Binder variants against a 5-formyltetrahydrofolate cyclo-ligase

The target is 5-formyltetrahydrofolate cyclo-ligase from Pseudomonadota.

Target sequence: MVTTTPDTFSPSLAPTPSVPPTSRDDIRRQMRRRRRALSRAEARQAARALARQLGNSTLFLRSRHIAFYLANDGEMDLMPLIERAWAMGKHCYLPVLSPTFHNRLWFARFLPDTALAPNRFRIPEPLGRGHELRPAWSIDLMLTPLVAFDGIGNRLGMGGGFYDRTLAYLLRRDCWHKPELMGIAYEFQRQDRLPHAPWDVPLHGVATDQALHRFGK

Starting minibinder sequence: EPVTDEDVADSIKFLQRLIDWLKNVSEADKDRLRGYIEQLRNASPEQRRGILNAASALVFELWEKN

Co-folded model of the target and the binder:
């Protein structure tokens, strides 16, 4: 029906023949298909472009402790950015399952020679002894993969809710400033509009292969 | 929400990783963490959340100290 966009007034409100709103599951399927359809060359070029977009940003340059993810299911590959972070002397981390409450995450140091093994969700975690472990509130910048996002900061993740449960303390905002949370996606994952999810922790923005999208400032 | 057997196993693994990493805390403090591991192994389902909450508080204390 009538839809209000947050950033513009549309001069035409005449209805077109309506198509049912795309469900969250339909968006997930569509975006996963598009990601899987990328050639290796396209994915590598996008990964390098993302590394330039985010790696040159003030937010990235000032961050010392950065949490990354390892790409799965056609997600944007962060390895070019991680390699840049290592070369700059930044401390890089990957999520690990923690003993606390409701499948929250901690973050283990990730070095070029770190061995990895899958956890019970088949997500690679640093393997072995002596890896530094950090809680989320000690991380300066945290990068999370998205399935979709829009121009005002609504987003769609893969489900499971690990990042949102881990970062739920930021929703109080009284005394917590870290981490800055940046979504990672291909530019084609941008949607005109997504449903609002009030339980989602706010993003600082979204970095893509084409741009840095900032929200709420 | 209930703490499952899998949550307990993940928690024990995490506590052991932390014990292995901590370098600037005493063996007595590490034994406090090991005590929570044993409590989790022996806990009824109803006891698990309380033990994890206490262990989490100690984890943060020792992390700050380290």
């Amino acid at each position: 029906m009538v839809t209000t966009t947050p950033d513009t007034f549309s001069p035409s409100l005449a209805p077109t023949p309506s198509v049912p709103p795309t469900s969250r599951d339909d968006i997930r399927r569509q975006m996963r298909r598009r990601r899987r359809a990328l050639s290796r060359a396209e994915a590598r070029q996008a990964a390098r472009a993302l590394a330039r977009q985010l790696g040159n940003s003030t937010l990235f340059l000032r961050s010392r402790h950065i949490a990354f993810y390892l790409a799965n299911d056609g997600e944007m590959d962060l390895m070019p950015l991680i390699e840049r972070a290592w070369a700059m002397g930044k401390h890089c981390y990957l999520p690990v399952l923690s003993p606390t409450f409701h499948n929250r995450l901690w973050f283990a140091r990730f070095l070029p020679d770190t061995a990895l093994a899958p956890n019970r969700f088949r997500i690679p975690e640093p393997l072995g002894r002596g890896h530094e472990l950090r809680p989320a509130w000690s991380i300066d910048l945290m990068l999370t993969p998205l399935v979709a996002f829009d121009g005002i900061g609504n987003r769609l993740g893969m489900g499971g809710g690990f990042y949102d449960r881990t970062l739920a303390y930021l929703l109080r905002r009284d005394c917590w400033h870290k981490p800055e949370l940046m979504g990672i996606a291909y530019e084609f994952q941008r949607q005109d509009r997504l449903p609002h999810a009030p339980w989602d922790v706010p993003l600082h923005g979204v970095a893509t292969d084409q741009a840095l999208h900032r929200f709420g400032k | 929400e209930p703490v499952t057997d899998e949550d307990v196993a993940d928690s024990i693994k995490f506590l052991q990783r932390l014990i292995d990493w901590l370098k600037n805390v005493s063996e007595a403090d590490k034994d406090r963490l090991r005590g929570y591991i044993e409590q989790l192994r022996n806990a009824s389902p109803e006891q698990r959340r309380g033990i994890l909450n206490a262990a989490s508080a100690l984890v943060f204390e020792l992390w700050e100290k380290n």

All structures and binding changes described here come from computational prediction, not from laboratory measurement.

The first design mutates binder Arg49 to Gln, in helix 3, and computed binding goes up. Neither side chain keeps a steady hold on the target, so the contacts do not explain the gain. This design becomes the reference, the best so far and the one on which further mutations are made.

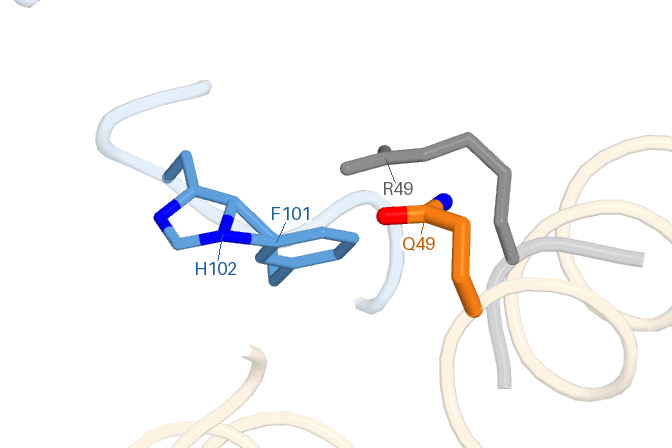
Arg49 to Gln near target Phe101 and His102, with the old side chain in gray, the new one in orange and target residues in blue. The close-ups each come from a single predicted structure, whose polar contacts are dashed; the text follows the consensus of the predictions, so the two can differ.

Changing the same position again, Gln49 to Val, brings a large predicted loss. The binder can no longer be placed on the target with confidence. Valine is poorly suited to helices and may unsettle helix 3, though that is only an inference. Gln49 stays.

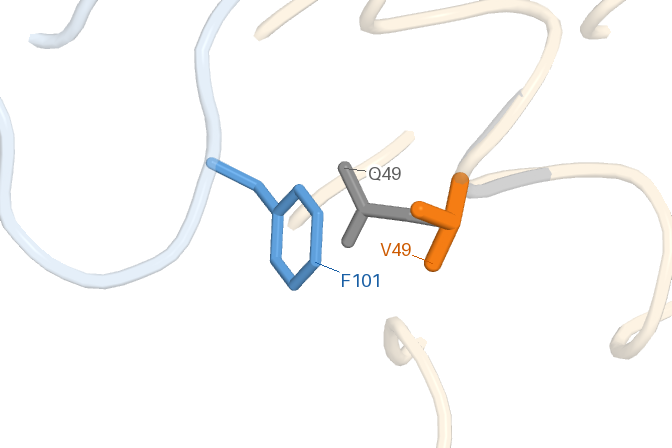
Gln49 to Val, overlaid on the earlier design's pose, near target Phe101.

In binder helix 1, Phe14 to Arg is predicted to be beneficial. The phenyl ring lies against target Val96, Ser98, Trp106 and Leu133. Arginine instead runs along target Leu97 and Pro99, hydrogen-bonds to the Leu97 backbone and forms a salt bridge with Glu125. Binder Lys13 and Arg17 give up their own bridges to that glutamate, and binder Asp10 loses its bridge to target Arg120. The site seems to suit a long side chain with a positive tip. Arg14 joins the reference.

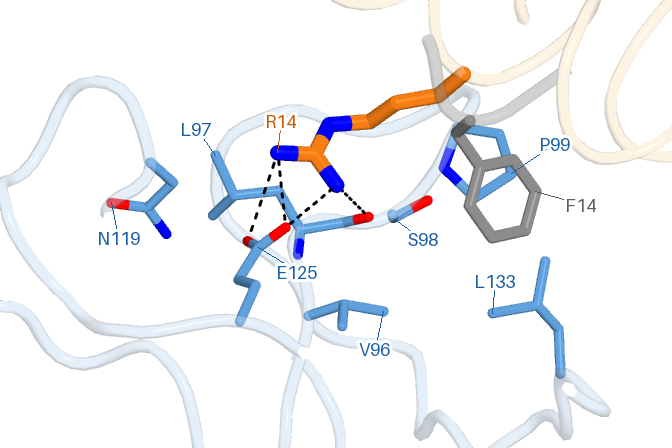
Phe14 to Arg among target residues including Leu97, Pro99 and Glu125.

With Arg14 to Trp, the modelled interaction gets much weaker, and no reliable binding arrangement emerges. Tryptophan cannot replace the salt bridge to target Glu125, and its rigid bulk may fit badly where arginine can bend. The reference keeps Arg14.

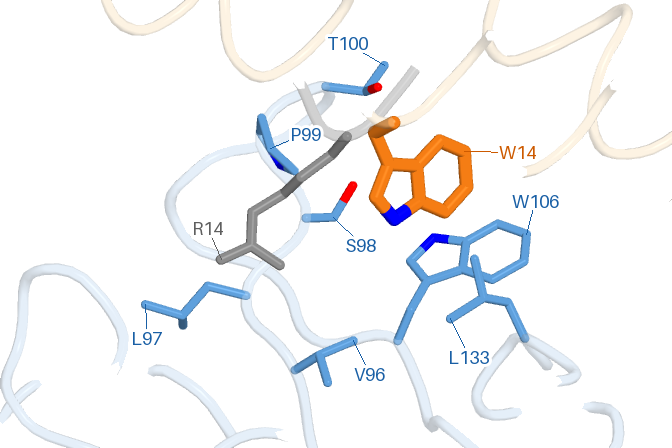
Arg14 to Trp among target residues including Leu97, Pro99 and Trp106.

Trp63 to Val, in binder helix 3, scores far below the reference. Tryptophan spreads across target Trp106, Arg134, Pro135, Trp137 and Ser138, and hydrogen-bonds to the backbone of Leu133. Valine reaches only Trp106 and has no side-chain donor, which probably accounts for the drop. Trp63 is retained.

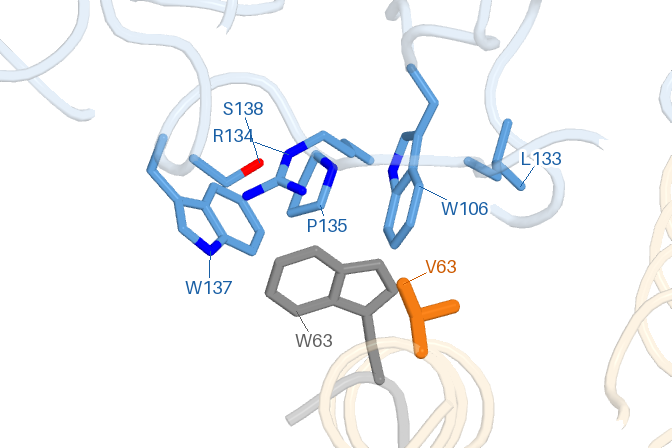
Trp63 to Val with target Trp106, Leu133, Arg134, Pro135, Trp137 and Ser138.

The next design pairs Leu18 to Phe in helix 1 with Phe60 to Glu in helix 3, and the result is a predicted gain. Where binder Leu18 only grazes target Leu133, Phe18 rests against target Pro99 and Trp106, both good partners for an aromatic ring. Position 60 moves the other way, from firm contact with target Trp106 and Trp137 to a light touch. Binder Glu6 and Asp10 also gain salt bridges to target Arg120. Neither mutation can be credited alone, and both enter the reference.

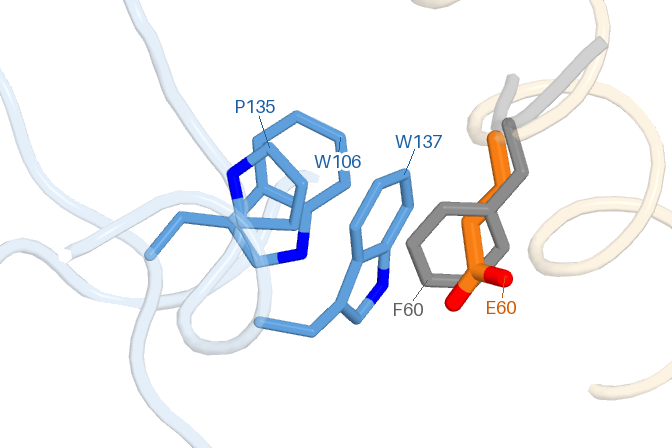
Phe60 to Glu beside target Trp106, Pro135 and Trp137.

Combining Leu15 to Ala with Phe18 to Ser sends computed binding sharply down. Binder Leu15 covers target Pro99 and Thr100, whereas alanine offers only a hydrogen bond between its backbone and that of Pro99. Ser18 hardly reaches target Pro99 and loses Trp106. Stripping nonpolar surface from helix 1 is the likely cause, although each mutation's share is unknown. Neither is kept.

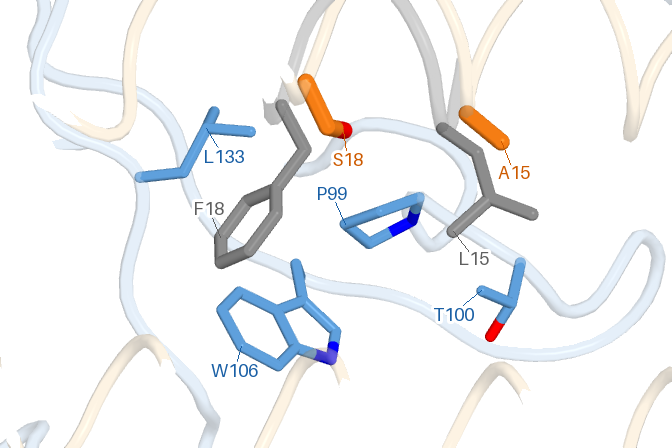
Leu15 to Ala and Phe18 to Ser with target Pro99, Thr100, Trp106 and Leu133.

Binder Glu60 to Gln is predicted to be deleterious. The neutral amide sits more closely against target Trp137, but binder Phe18 and Val59 lose contact with target Pro99, and binder Leu52 with target Phe101. Closer contact here may come at the expense of packing elsewhere. Glu60 remains.

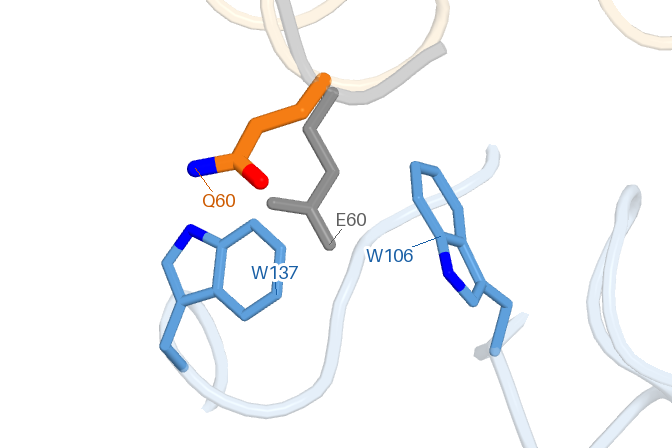
Glu60 to Gln beside target Trp106 and Trp137.

Asp20 to Tyr, in binder helix 1, leaves computed binding about the same. The salt bridge to target Arg129 gives way to tyrosine lying against that arginine, which binder Arg17 now touches too. One kind of contact appears to compensate for the other. The reference keeps Asp20.

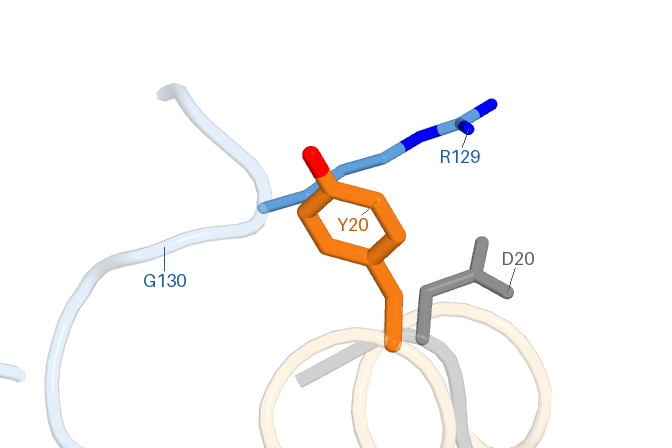
Asp20 to Tyr near target Arg129 and Gly130.

In the same helix, Asp10 to Gln produces a large predicted loss. Aspartate both lies against target Arg120 and pairs with its charge, while glutamine merely brushes it. A new hydrogen bond from binder Arg17 to the backbone of target Pro126 does not make up the difference. The negative charge seems to matter here, and Asp10 stays.

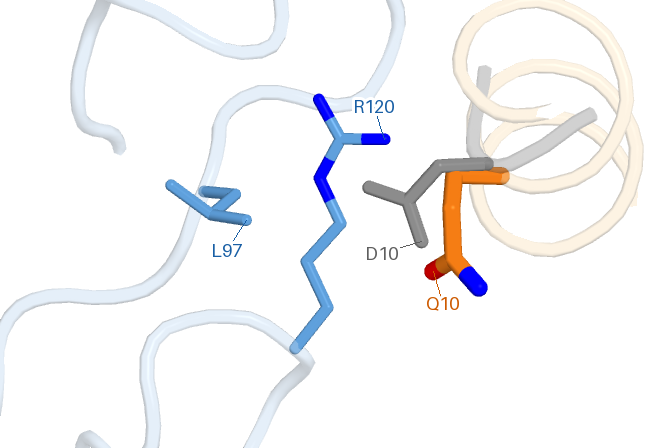
Asp10 to Gln near target Leu97 and Arg120.

The modelled interaction gets weaker with Ala55 to Tyr, in binder helix 3. Alanine scarcely meets target Thr100, whereas tyrosine presses against it and hydrogen-bonds to the backbone of Pro99 and Thr100. However, binder Ser11 loses its hydrogen bond to this loop, binder Leu15 leaves target Pro99, and binder Glu6 loses its bridge to target Arg120. The larger ring may disturb how helix 1 sits. Ala55 is retained.

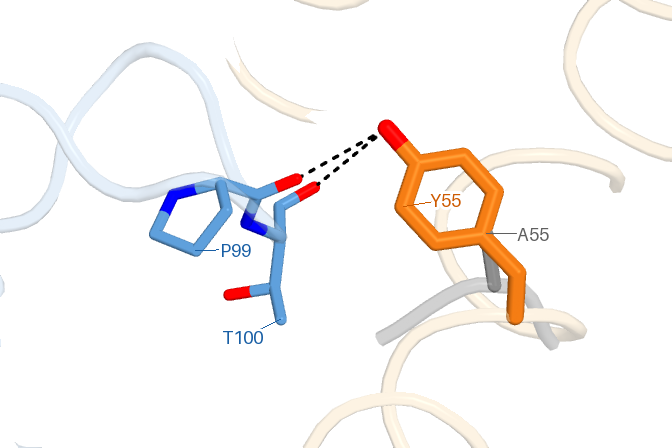
Ala55 to Tyr beside target Pro99 and Thr100.

A design carrying both Arg14 to Val and Leu15 to Gln scores far below the reference. Valine still touches target Pro99 but gives up the Glu125 salt bridge and the Leu97 backbone bond. Gln15 keeps leucine's packing partners and adds a hydrogen bond to the target Pro99 backbone. The contacts suggest that losing arginine is costly, but the pair cannot establish that. Both mutations are dropped.

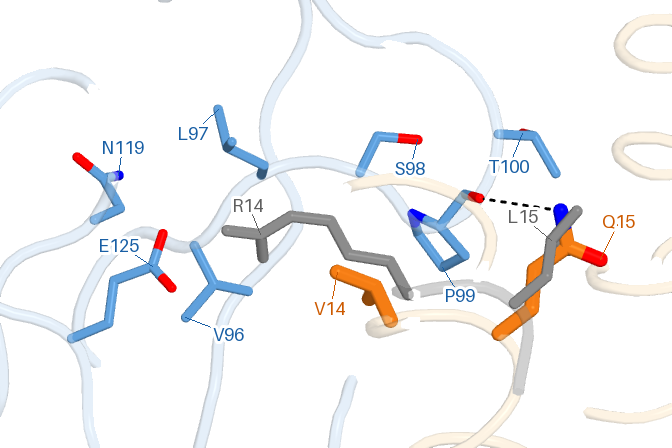
Arg14 to Val and Leu15 to Gln among target residues including Leu97, Pro99, Thr100 and Glu125.

Shortening binder Glu60 to Asp makes computed binding fall steeply. Aspartate settles against target Trp137, while the binder loses the contacts of Ser11 with target Thr100, Phe18 with target Pro99 and Leu52 with target Phe101. Negative charge alone is apparently not enough; length, or aspartate's weaker tendency to form helices, may also count. The reference is unchanged.

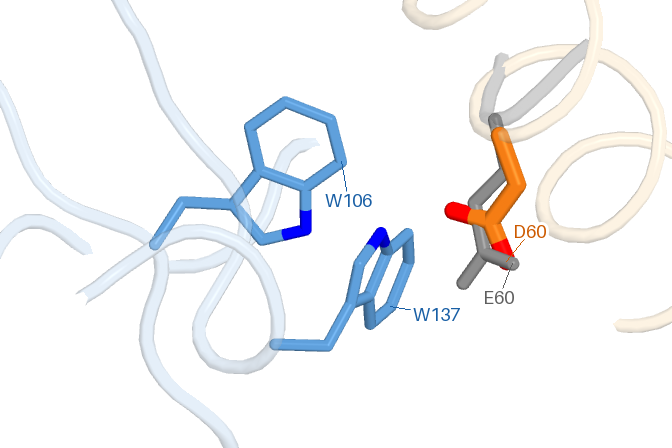
Glu60 to Asp beside target Trp106 and Trp137.

Glu60 to Met gives a predicted loss. Methionine makes fuller contact than glutamate, lying against target Trp106, Pro135 and Trp137. Yet binder Asp10 loses its bridge to target Arg120, and binder Ser11 its bond to target Thr100. As with Gln and Asp, binder Phe18 parts from target Pro99, suggesting that tighter packing at position 60 shifts the binder unfavorably. Glu60 stays.

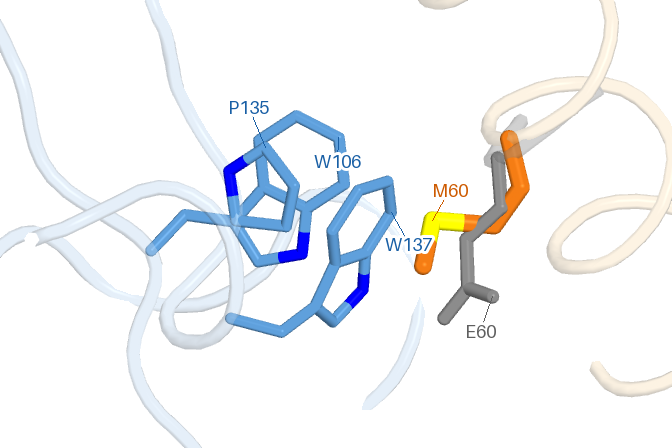
Glu60 to Met beside target Trp106, Pro135 and Trp137.

Mutating Trp21 to Ile together with Trp63 to Gln is predicted to be strongly deleterious. Binder Trp21, in helix 1, lies on target Gly130 and Glu132 and bonds to the His131 backbone; isoleucine meets only Leu133. Gln63 preserves contact with target Trp106 and the Leu133 backbone bond, but loses Arg134, Pro135 and Ser138. The smaller side chains probably cover too little of this loop, though their effects cannot be separated. Neither is carried forward.

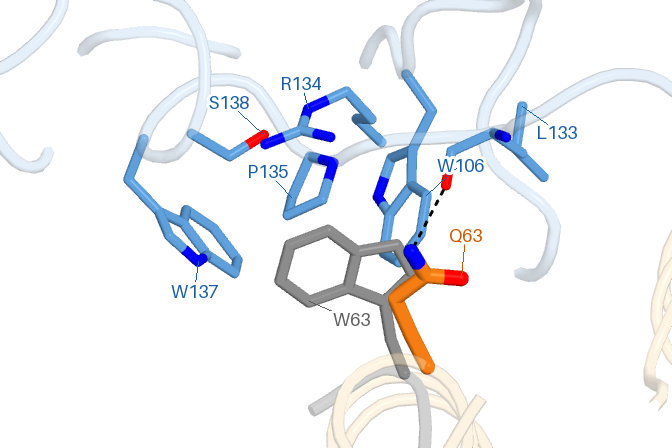
Trp63 to Gln with target Trp106, Leu133, Arg134, Pro135, Trp137 and Ser138.

The best design overall carries Phe14 to Arg, Leu18 to Phe, Arg49 to Gln and Phe60 to Glu. Its computed binding is far above that of the start, and its interface is predicted with confidence.

Final sequence: EPVTDEDVADSIKRLQRFIDWLKNVSEADKDRLRGYIEQLRNASPEQRQGILNAASALVEELWEKN

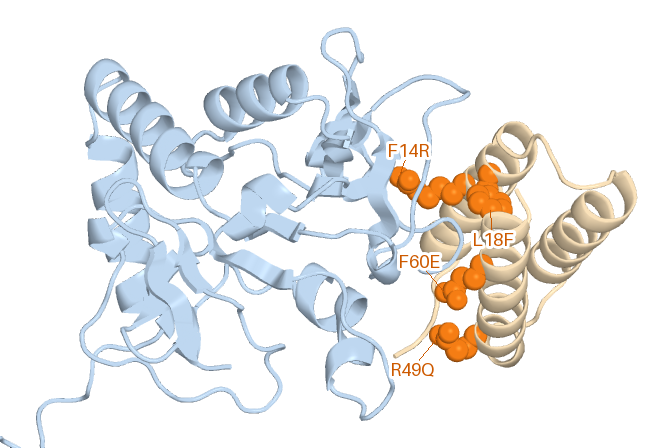
The final complex, with the target in pale blue, the binder in pale orange and side chains that differ from the start as orange spheres.

The predictions favor a binder that grips this target's loops with helices 1 and 3. Acidic side chains at binder positions 6, 7 and 10 pair with target Arg120, with Asp10 the one tested directly. Arginine at 14 reaches target Glu125 and the Leu97 backbone. Large nonpolar residues at 15 and 18 cover the patch formed by target Pro99, Thr100 and Trp106. Tryptophans at 21 and 63 span the target stretch from Gly130 to Ser138, with the clearer evidence for Trp63. Binder position 20 accepts Asp or Tyr, while Gln at 49 and Glu at 60 are favored despite little or no contact.

The predictions argue against shrinking the large interface residues, neutralizing binder Asp10, or placing Trp at 14 or Val at 49. They also disfavor extra packing at binder positions 55 and 60 when it costs contacts elsewhere, especially around target Pro99 and Thr100.